# A greasy strand between opposite charges: designing a binder for a PurM-like domain

A flat protein surface with both greasy and charged patches is awkward to bind. Nonpolar side chains want to be buried against its oily parts, but the charges around them punish a poor match. That is the problem posed by this target, the PurM-like C-terminal domain-containing protein from a Bacteroidales bacterium.

The binder is a small protein of 71 residues, built from helices. In each round below, a variant of the best design so far is compared with it, and the variant takes over only if it ranks higher. Every structure and every outcome here is computed: it is a prediction model's opinion of the interface, and nothing was measured in a lab.

Target sequence: MIGRYTEEIAKMIPSAFKSKGHTIYLLGKLSDDAEGKINANLLTPLIEAIKDDLVESVCFLGESSLVNALVECSTPRTLGFDITTDSEMDEEEFLEGNCGYAALITLNAQQENPFVEMMFDSGVSLMLLGHVTKGSLRIDDRACGYIGDYMK

Starting design: QRRLLRVVFSEIARRHYRRLYRRFKEKAEEEGLEEFSLEEIVRKGLKEQFGDDEEEAIEKVLQNFKALGLL

This is the structural model for those sequences.
């Protein structure tokens, strides 16, 4: 079920980060549920938000870990990220664990308030992770280099 | 009510902005910029992170700092 919608959404909006300064959010909940059933309720509000031009990029975390997706979304335009992890979860599980088809999304400055309001009104879990940078990589208090170090 | 929605941002969001603030302040101290106001320090750090040409993103983040009571 969720796999069909991810293909439909991929036709509507790119997964690559578009611009430095965009805010990075995790939509939905990280989960061991490989079918993504825990996150099925995010699909309708997300599609509505995309149609209202409230989102810049969407990357579903079906088979990719959060950290791999952050790197992959940064690479096409030589961008980077500065994120903060959930201190209530083991860092390795947060960054490298199963994602249950949660979605990594980015918003520009004008989109943030209306998107956050829409997800709140819809009861969909939303977590601010950080921001897209001009190429530097940071996770919590650790500088992790520059995106060029991870590109071939 | 919209202000209330902004206030209910997660603890992770609050920690993210606090980490940015702390990092920018520490860097400013290392560079001898202790005379700058807190807003000037944060603005400088955001310009280094996003580039000088992202004024709308910089201003949005500054607004978020203020909404969270960090400035």
């Amino acid at each position: 079920m969720i796999g069909r919608y991810t293909e439909e959404i991929a036709k509507m909006i790119p997964s690559a980060f578009k611009s430095k300064g965009h805010t990075i959010y995790l939509l939905g909940k990280l989960s061991d549920d490989a079918e993504g059933k825990i996150n099925a309720n995010l699909l309708t509000p997300l599609i509505e938000a995309i149609k209202d031009d409230l989102v810049e990029s969407v990357c579903f975390l079906g088979e990719s870990s959060l950290v791999n997706a952050l790197v992959e979304c940064s690479t096409p335009r030589t961008l980077g990220f500065d994120i903060t992890t959930d201190s209530e979860m083991d860092e390795e599980e947060f960054l490298e664990g199963n994602c249950g088809y949660a979605a990594l999304i980015t918003l520009n400055a004008q989109q943030e308030n209306p998107f956050v309001e829409m997800m709140f009104d819809s009861g969909v879990s939303l977590m601010l992770l950080g921001h897209v940078t001009k190429g530097s990589l940071r996770i919590d208090d650790r500088a992790c280099g520059y995106i060029g170090d991870y590109m071939k | 009510q919209r202000r209330l929605l902004r206030v209910v941002f997660s603890e992770i969001a609050r920690r993210h902005y606090r980490r940015l603030y702390r990092r920018f302040k520490e860097k400013a101290e290392e560079e001898g910029l202790e005379e700058f106001s807190l807003e000037e320090i944060v603005r400088k750090g955001l310009k280094e992170q996003f580039g000088d040409d992202e004024e709308e993103a910089i201003e949005k983040v500054l607004q978020n700092f203020k909404a969270l009571g960090l400035l």

The middle of the site is the target's strand around Leu128 and His131. Acidic residues lie to one side (Asp82, Asp140, Asp141), with Arg138 among them. Basic Lys20 and Lys134 sit in loops, and a target helix contributes Glu112, Val116 and Glu117. The binder lays its second helix across the middle, while its first helix faces the target's helix and its third and fourth approach Lys20, Gly21 and His131.

## The central helix and the Lys20 loop

Is a variant with arginine in place of Tyr17 predicted to bind the target less well than the starting design? Tyr17 is in helix 2 of the binder, where its ring rests against the target's Leu128 and His131. Yes, far less well, by prediction. The model no longer settles on a position for the binder, so there are no new contacts to read. A likely reason is that arginine brings a charge to a spot where an aromatic ring had been lying against a leucine.

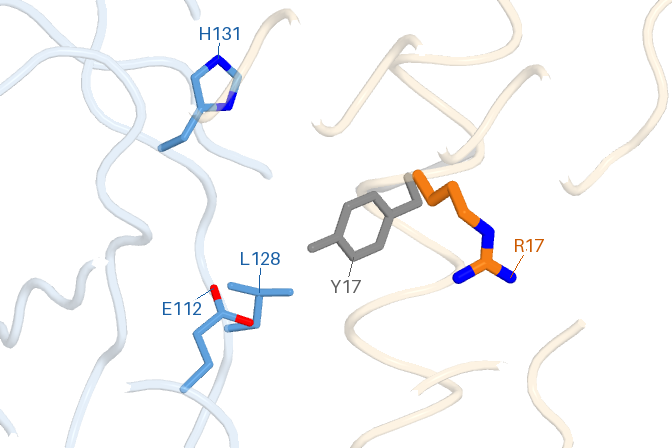
Arginine (orange) in place of the binder's Tyr17 (gray), near the target's Glu112, Leu128 and His131 (blue). Only one of the repeated predictions is pictured each time, with dashes for its possible hydrogen bonds; a bond that most other predictions lack is treated as absent in the text.

Would methionine in place of Phe9, asparagine in place of Phe50, glutamine in place of Glu54 and threonine in place of Glu56 help or hurt the interaction? Phe9 makes only slight contact with the target's Tyr25 and Glu112. Phe50, in helix 3, lies against Gly21 and His131, and its backbone hydrogen-bonds to Lys20. Glu54 forms a salt bridge with Lys20, and Glu56 hydrogen-bonds to Gln110. Hurt, and badly, according to the model, which finds no dependable placement for this variant. Losing the ring at position 50 and the negative charge at 54 may both matter, but the four substitutions can't be separated.

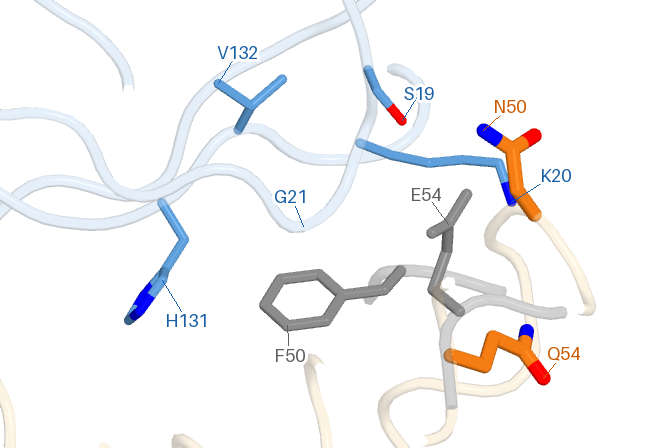
Asparagine in place of Phe50 and glutamine in place of Glu54, laid onto the earlier design's pose, near the target's Ser19, Lys20, Gly21, His131 and Val132.

Arg19 pairs with the target's Asp141 and lies along Asp140, while its neighbor Leu20 only grazes Asp82 and His131. Will lysine in place of Arg19, together with phenylalanine in place of Leu20, let the binder engage the target more strongly? No, much less strongly, the model predicts, and again the binder has no settled position. Lysine keeps the positive charge, so charge alone does not explain the drop. The bulkier ring at position 20 may crowd the interface, though that is only a guess.

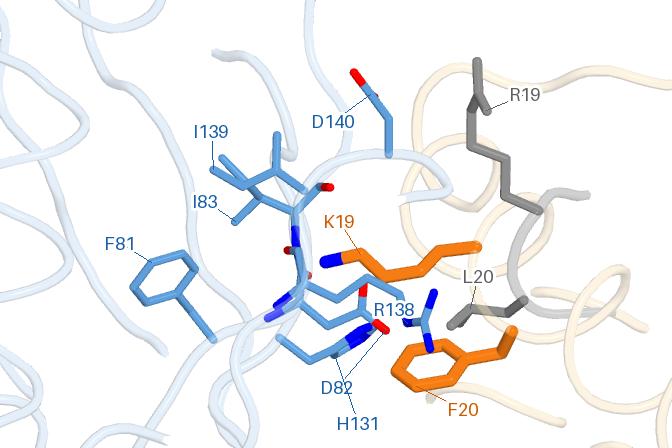
Lysine in place of Arg19 and phenylalanine in place of Leu20, laid onto the earlier design's pose, near the target's Phe81, Asp82, Ile83, His131, Arg138, Ile139 and Asp140.

Suppose leucine replaced Phe9, with its light touch on Tyr25 and Glu112, while arginine replaced Tyr17, which covers Leu128 and His131. What would happen to the predicted binding? It would probably weaken a great deal, with no reliable pose. Arginine at position 17 is enough to produce that result by itself, so this variant says little about leucine at position 9.

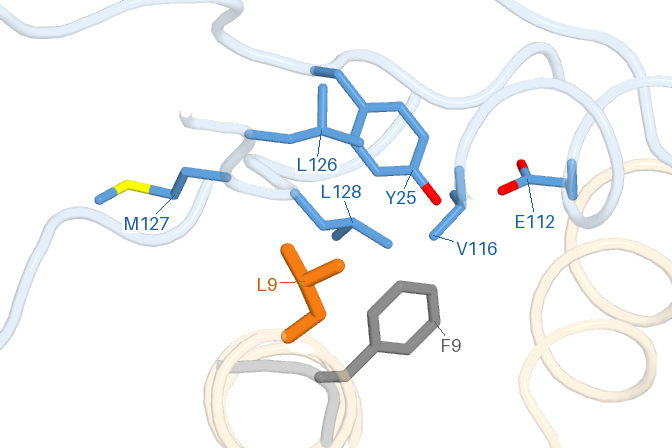
Leucine in place of Phe9, near the target's Tyr25, Glu112, Val116, Leu126, Met127 and Leu128.

Two gentler substitutions come next: phenylalanine in place of Tyr17, which keeps the ring but drops the hydroxyl, and aspartate in place of Glu54, which keeps the charge on a shorter side chain. Tyr17 still lies on Leu128 and His131, and Glu54 still pairs with Lys20. Is this variant predicted to bind less well than the best design so far? Yes, far less well in the model's view, and its placement is lost. Aspartate may be too short to reach Lys20 comfortably, but the contacts don't show which change is to blame.

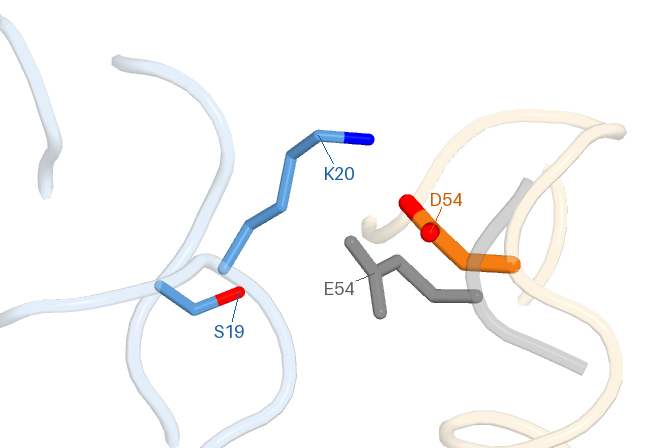
Aspartate in place of Glu54, laid onto the earlier design's pose, near the target's Ser19 and Lys20.

## Around His131 and the acidic edge

His16 is among the best-connected residues in the binder. It nestles among the target's Asp82, Ile83, Thr84, Leu128 and Gly130, and hydrogen-bonds to Thr84 and His131. Gln49 contacts Asp82, Thr133 and Lys134, Phe50 covers Gly21 and His131, and Val61 also touches His131. Would tyrosine in place of His16, tyrosine in place of Gln49, alanine in place of Phe50 and serine in place of Val61 help or hurt? Hurt, by a wide margin, in the prediction, which offers no trustworthy pose. Several side chains around His131 change size or polarity at once, which may be more than the site tolerates, but no single one can be blamed.

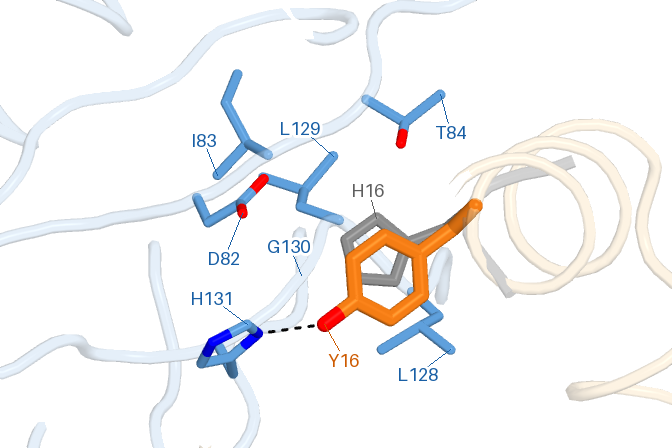
Tyrosine in place of His16, near the target's Asp82, Ile83, Thr84, Leu128, Leu129, Gly130 and His131.

Will glutamine in place of Arg6 and glutamate in place of Arg23 let the binder engage the target more strongly? Arg6 has no steady contact with the target. Arg23 pairs with Asp82 and also lies against Arg138, a residue of its own charge. No, less strongly, says the prediction. Glutamate does form a salt bridge with Arg138, but it gives up Asp82 and sits near the like charge of Asp141. Elsewhere, Arg19 loses its own pairing with Asp141. The likely lesson is that a negative side chain suits this mostly acidic edge poorly, even with one arginine to greet it.

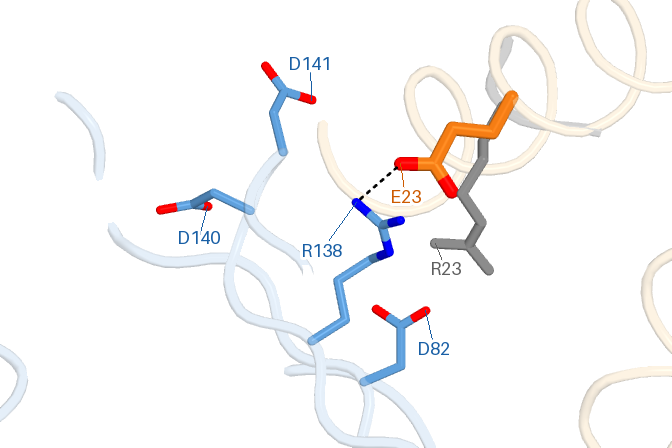
Glutamate in place of Arg23, near the target's Asp82, Arg138, Asp140 and Asp141.

Suppose proline alone took the place of Phe50, the residue that covers Gly21 and His131 and whose backbone bonds to Lys20. What would happen to the predicted binding? It would probably weaken severely, and the model can't place the binder with confidence. Proline fits poorly inside a helix and brings no aromatic ring, so either loss could be responsible. Here the blame does belong to position 50.

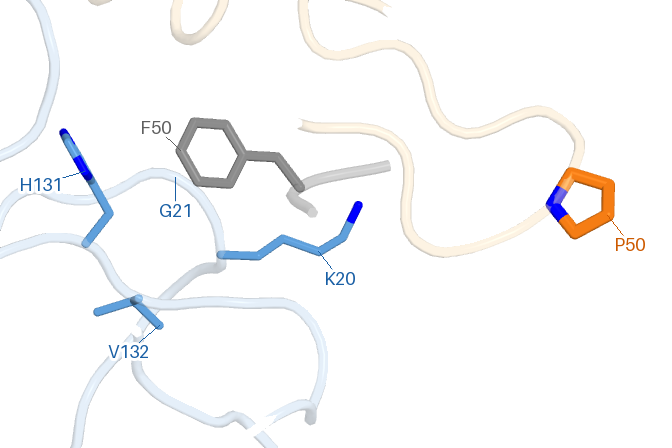
Proline in place of Phe50, laid onto the earlier design's pose, near the target's Lys20, Gly21, His131 and Val132.

## The first helix, and back to the center

Is a variant with glutamate in place of Leu5 predicted to bind less well than the best design so far? Leu5 is in helix 1, lying against the target's Glu117. No, it is predicted to bind better, and it becomes the best design so far. The new glutamate has no steady contact with the target, and Arg19 even loses its salt bridge with Asp141, so the contacts do not explain the gain. Perhaps a greasy leucine was simply poorly spent beside a charged residue.

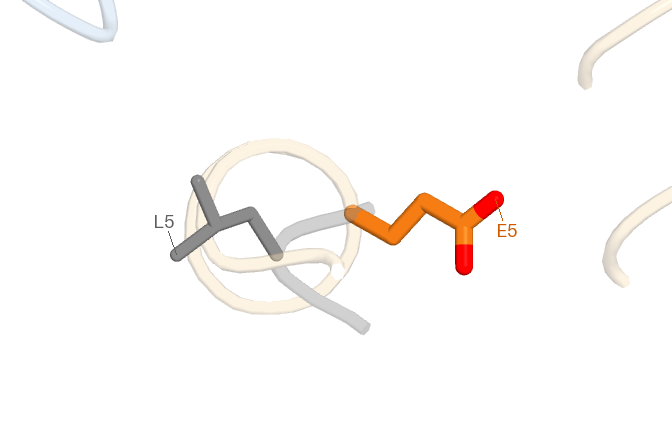
Glutamate in place of Leu5, with the old binder laid onto the new pose; no target residue is close enough to be drawn.

Would proline in place of Ala13 and lysine in place of Glu54 help or hurt the interaction? Ala13 is in helix 2, against the target's Leu128. Glu54 contacts Ser19 and pairs with Lys20. Hurt, and heavily, by the model's reckoning, with no settled pose. Proline can disturb a helix, and lysine would set a positive charge facing Lys20; either is a plausible cause, and the variant doesn't tell them apart.

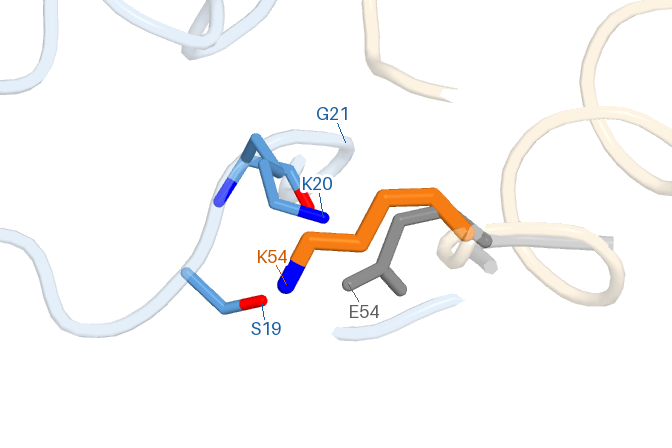
Lysine in place of Glu54, laid onto the earlier design's pose, near the target's Ser19, Lys20 and Gly21.

Now tyrosine replaces Arg23, the partner of Asp82, and tryptophan replaces Phe50, which covers Gly21 and His131. Will that let the binder engage the target more strongly? No, far less strongly, the model expects. Tryptophan keeps Phe50's contacts and adds Lys20, so its listed contacts give no hint of trouble. Tyrosine still touches Arg138 but cannot replace the salt bridge with Asp82, and Gln49 loses its hold on Asp82 too. That loss is the likelier reason, though the pair was tried only together.

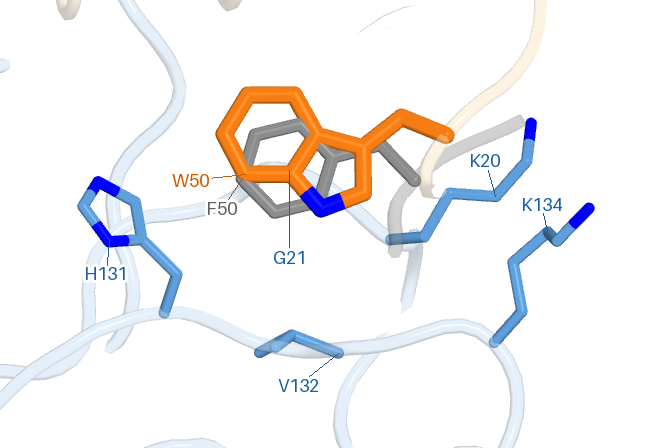
Tryptophan in place of Phe50, near the target's Lys20, Gly21, His131, Val132 and Lys134.

## Positions 19 and 49, and the first two helices

Suppose phenylalanine took the place of Arg19 and leucine the place of Gln49. Arg19 is now busy with Asp82, Thr84, Asp140 and Asp141, close to the like charge of Arg138. Gln49 bonds to Asp82 and, backbone to backbone, to Lys134. What would happen to the predicted binding? It would likely improve, and this variant becomes the best design so far. That is surprising on paper, because polar contacts disappear: phenylalanine keeps only packing against Thr84, Asp140 and Asp141, and leucine only touches Thr133. Arg15 does gain a salt bridge with Asp140, which may compensate in part. The two substitutions share the credit.

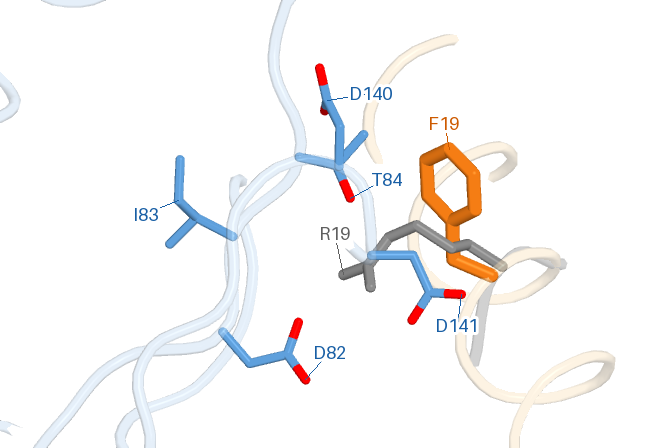
Phenylalanine in place of Arg19, near the target's Asp82, Ile83, Thr84, Asp140 and Asp141.

Is a variant with alanine in place of Leu4, phenylalanine in place of Val7, asparagine in place of Ile12 and arginine in place of Phe19 predicted to bind less well than the best design so far? Leu4 touches Asn113 and Val116, Val7 touches Val116 and Leu126, Ile12 spreads over Thr84, Thr85, Asp86, Met127 and Leu129, and Phe19 lies on Thr84 and the two aspartates. No, it is expected to bind better, in the model's estimate, and all four changes are carried forward. Phe7 now reaches Tyr25 and Met127 as well as its old partners, and Arg19 again pairs with Asp140 and Asp141. Alanine and asparagine touch less than their predecessors did. The larger ring and the restored charge are the likely contributors, but the four came as a set.

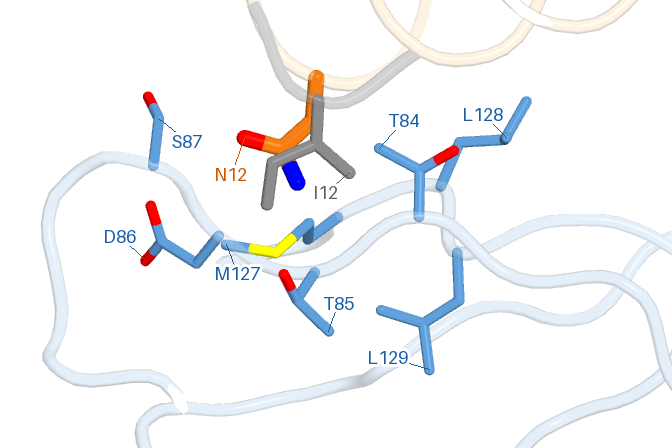
Asparagine in place of Ile12, near the target's Thr84, Thr85, Asp86, Ser87, Met127, Leu128 and Leu129.

## Helix 3 and its neighbors

Would lysine in place of Gln1, lysine in place of Arg19, histidine in place of Leu49 and phenylalanine in place of Lys60 help or hurt? Gln1 only brushes Glu117, and Arg19 holds the two aspartates. Leu49 has a backbone bond to Lys134, and Lys60 pairs with Glu112 and bonds to Asn113. Hurt, a great deal, on the model's evidence. Lys19 finds Asp82, Ile83 and Thr84, and His49 touches Asp82 and Thr133. Phe60, however, only packs where Lys60 made polar bonds, and losing its charge beside Glu112 is the clearest cost, though not a proven cause.

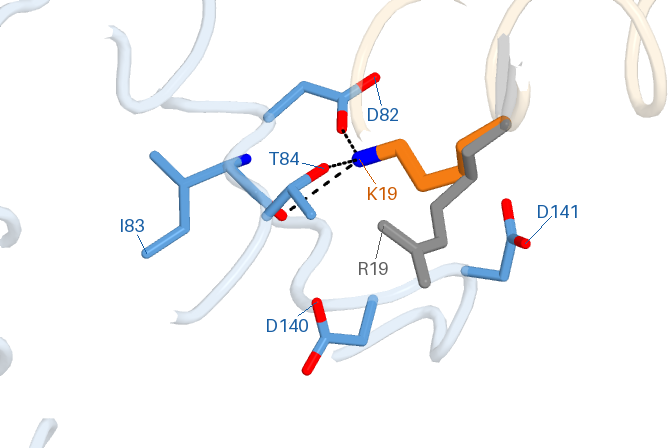
Lysine in place of Arg19, near the target's Asp82, Ile83, Thr84, Asp140 and Asp141.

Will lysine in place of Arg23, tyrosine in place of Leu49, tyrosine in place of Phe50 and methionine in place of Glu54 let the binder engage the target more strongly? The old residues hold Asp82, Lys134, the Gly21 and His131 surface, and Lys20, in that order. No, far less strongly, is the forecast. Lys23 keeps the salt bridge with Asp82, and Tyr49 gains a hydrogen bond there. Tyr50 still covers Gly21 and His131, but the backbone bond to Lys20 is gone, and uncharged Met54 can't pair with Lys20. The weaker grip on that lysine is a reasonable suspect.

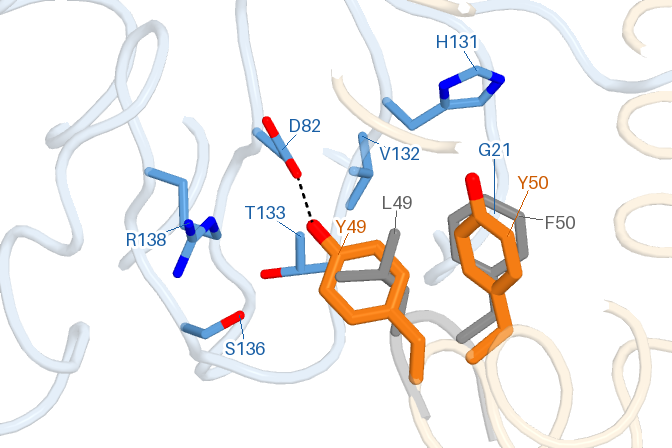
Tyrosine in place of Phe50 and of Leu49, near the target's Gly21, Asp82, His131, Val132, Thr133, Ser136 and Arg138.

Suppose glutamine replaced Glu11, phenylalanine replaced Asn12, phenylalanine replaced Leu49 and histidine replaced Phe50. Glu11 sits near the like charge of the target's Glu88, Asn12 touches Met127, and Leu49 and Phe50 hold Lys134, Lys20, Gly21 and His131. What would happen to the predicted binding? It would probably weaken sharply, with no clear pose. Easing the clash of charges at position 11 evidently isn't enough to rescue the set. The more polar histidine may cover the Gly21 surface poorly, but the variant does not isolate it.

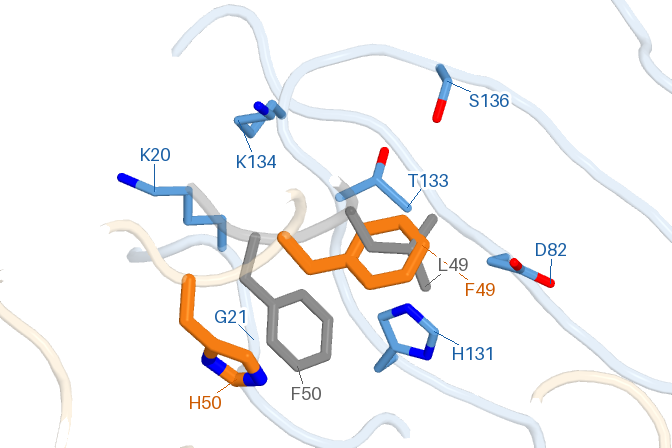
Phenylalanine in place of Leu49 and histidine in place of Phe50, near the target's Lys20, Gly21, Asp82, His131, Thr133, Lys134 and Ser136.

Is a variant with glutamate in place of Phe7 and tyrosine in place of Phe50 predicted to bind less well than the best design so far? Phe7 covers Tyr25, Val116, Leu126 and Met127; Phe50 has its usual place by Lys20, Gly21 and His131. Yes, less well, the model predicts. Glu7 keeps only Val116, as might be expected of a charged side chain in a greasy spot. Tyr50 gains a hydrogen bond to His131 but loses the backbone bond to Lys20, so both changes may contribute.

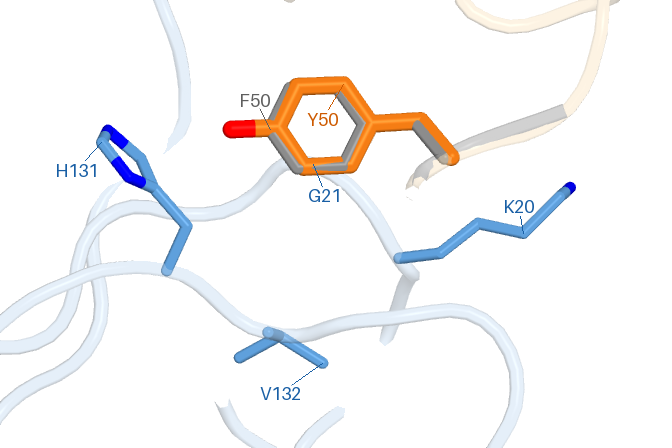
Tyrosine in place of Phe50, near the target's Lys20, Gly21, His131 and Val132.

## The far loop and the outer face of helix 1

Would aspartate in place of Glu35 help or hurt the interaction? Glu35 is in a loop and has no steady contact with the target. Neither, really: the predicted binding is about the same, and the best design so far stays. Aspartate touches nothing either and carries the same charge, so little change is unsurprising.

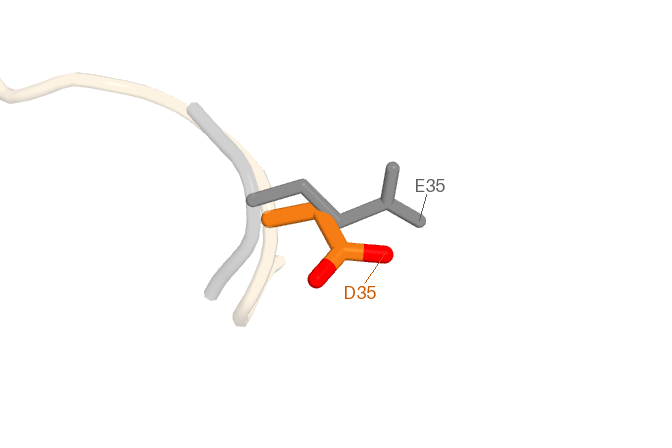
Aspartate in place of Glu35; no target residue is close enough to be drawn.

Will serine in place of Gln1 and tyrosine in place of Val8 let the binder engage the target more strongly? Gln1 barely meets Glu117, and Val8 has no steady partner. No, about as strongly, in the model's judgment, so neither is carried forward. Tyr8 does gain contact with Leu128 and a hydrogen bond to Glu112. But Lys60 loses its salt bridge with Glu112, and Ala4 loses Asn113, so the gains and losses may roughly cancel.

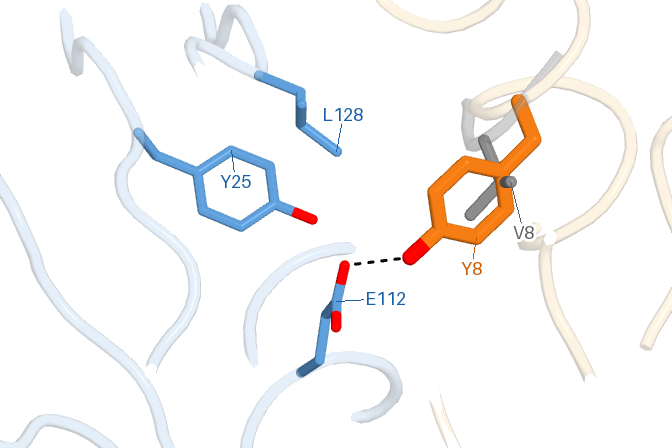
Tyrosine in place of Val8, near the target's Tyr25, Glu112 and Leu128.

The overall best is therefore the variant that brought in Ala4, Phe7, Asn12 and Arg19, on top of the earlier Glu5 and Leu49. It is predicted to be far better than the starting design, with a confidently modelled interface.

Final design: QRRAERFVFSENARRHYRRLYRRFKEKAEEEGLEEFSLEEIVRKGLKELFGDDEEEAIEKVLQNFKALGLL

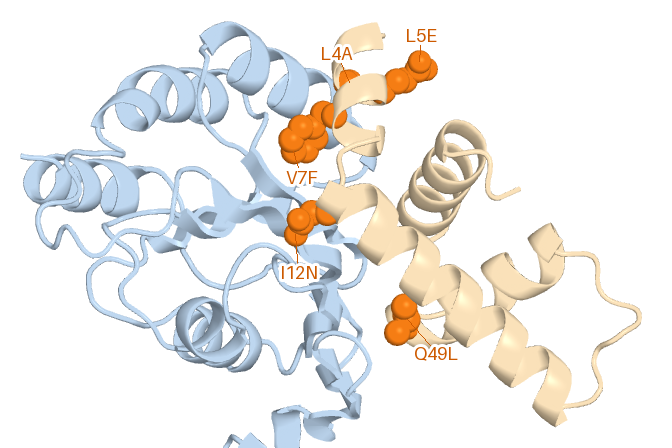
The whole final complex, with the target in pale blue, the binder in pale orange, and the side chains that differ from the start as orange spheres.

## What this target wants from a binder

The predictions favor an aromatic residue at position 17, over the target's Leu128 and His131. Arginine there is harmful on its own, and even phenylalanine appeared only in a failing pair, so tyrosine is the safest choice. Position 50 calls for phenylalanine against Gly21 and His131. Proline alone is very costly, and every other replacement sat in a variant that ranked lower, though always with company.

Position 7 seems to suit a large nonpolar ring, facing Tyr25, Val116, Leu126 and Met127; glutamate there came with a loss. His16 is best left alone, given its many contacts, though it was changed only once and in a crowd.

Charges should answer the target's own. Arginine at position 23 faces Asp82, and its replacements all came in weaker variants. Glutamate at 54 faces Lys20, and lysine at 60 faces Glu112, with similar support and similar doubt. Position 19 is less clear: arginine serves in the final design, phenylalanine was part of an earlier gain, and lysine appeared only in losing sets. At 49, leucine is favored over the tyrosine, histidine and phenylalanine tried, but never in isolation.

Away from the core, less can be more. Glutamate is favored over leucine at position 5 even without a steady contact, and the small or polar residues at 4 and 12 belong to the best set. The things to avoid are proline within the contacting helices, a charge placed on the greasy strand, and any trade that loosens the hold on Lys20 or Asp82 for the sake of one new contact.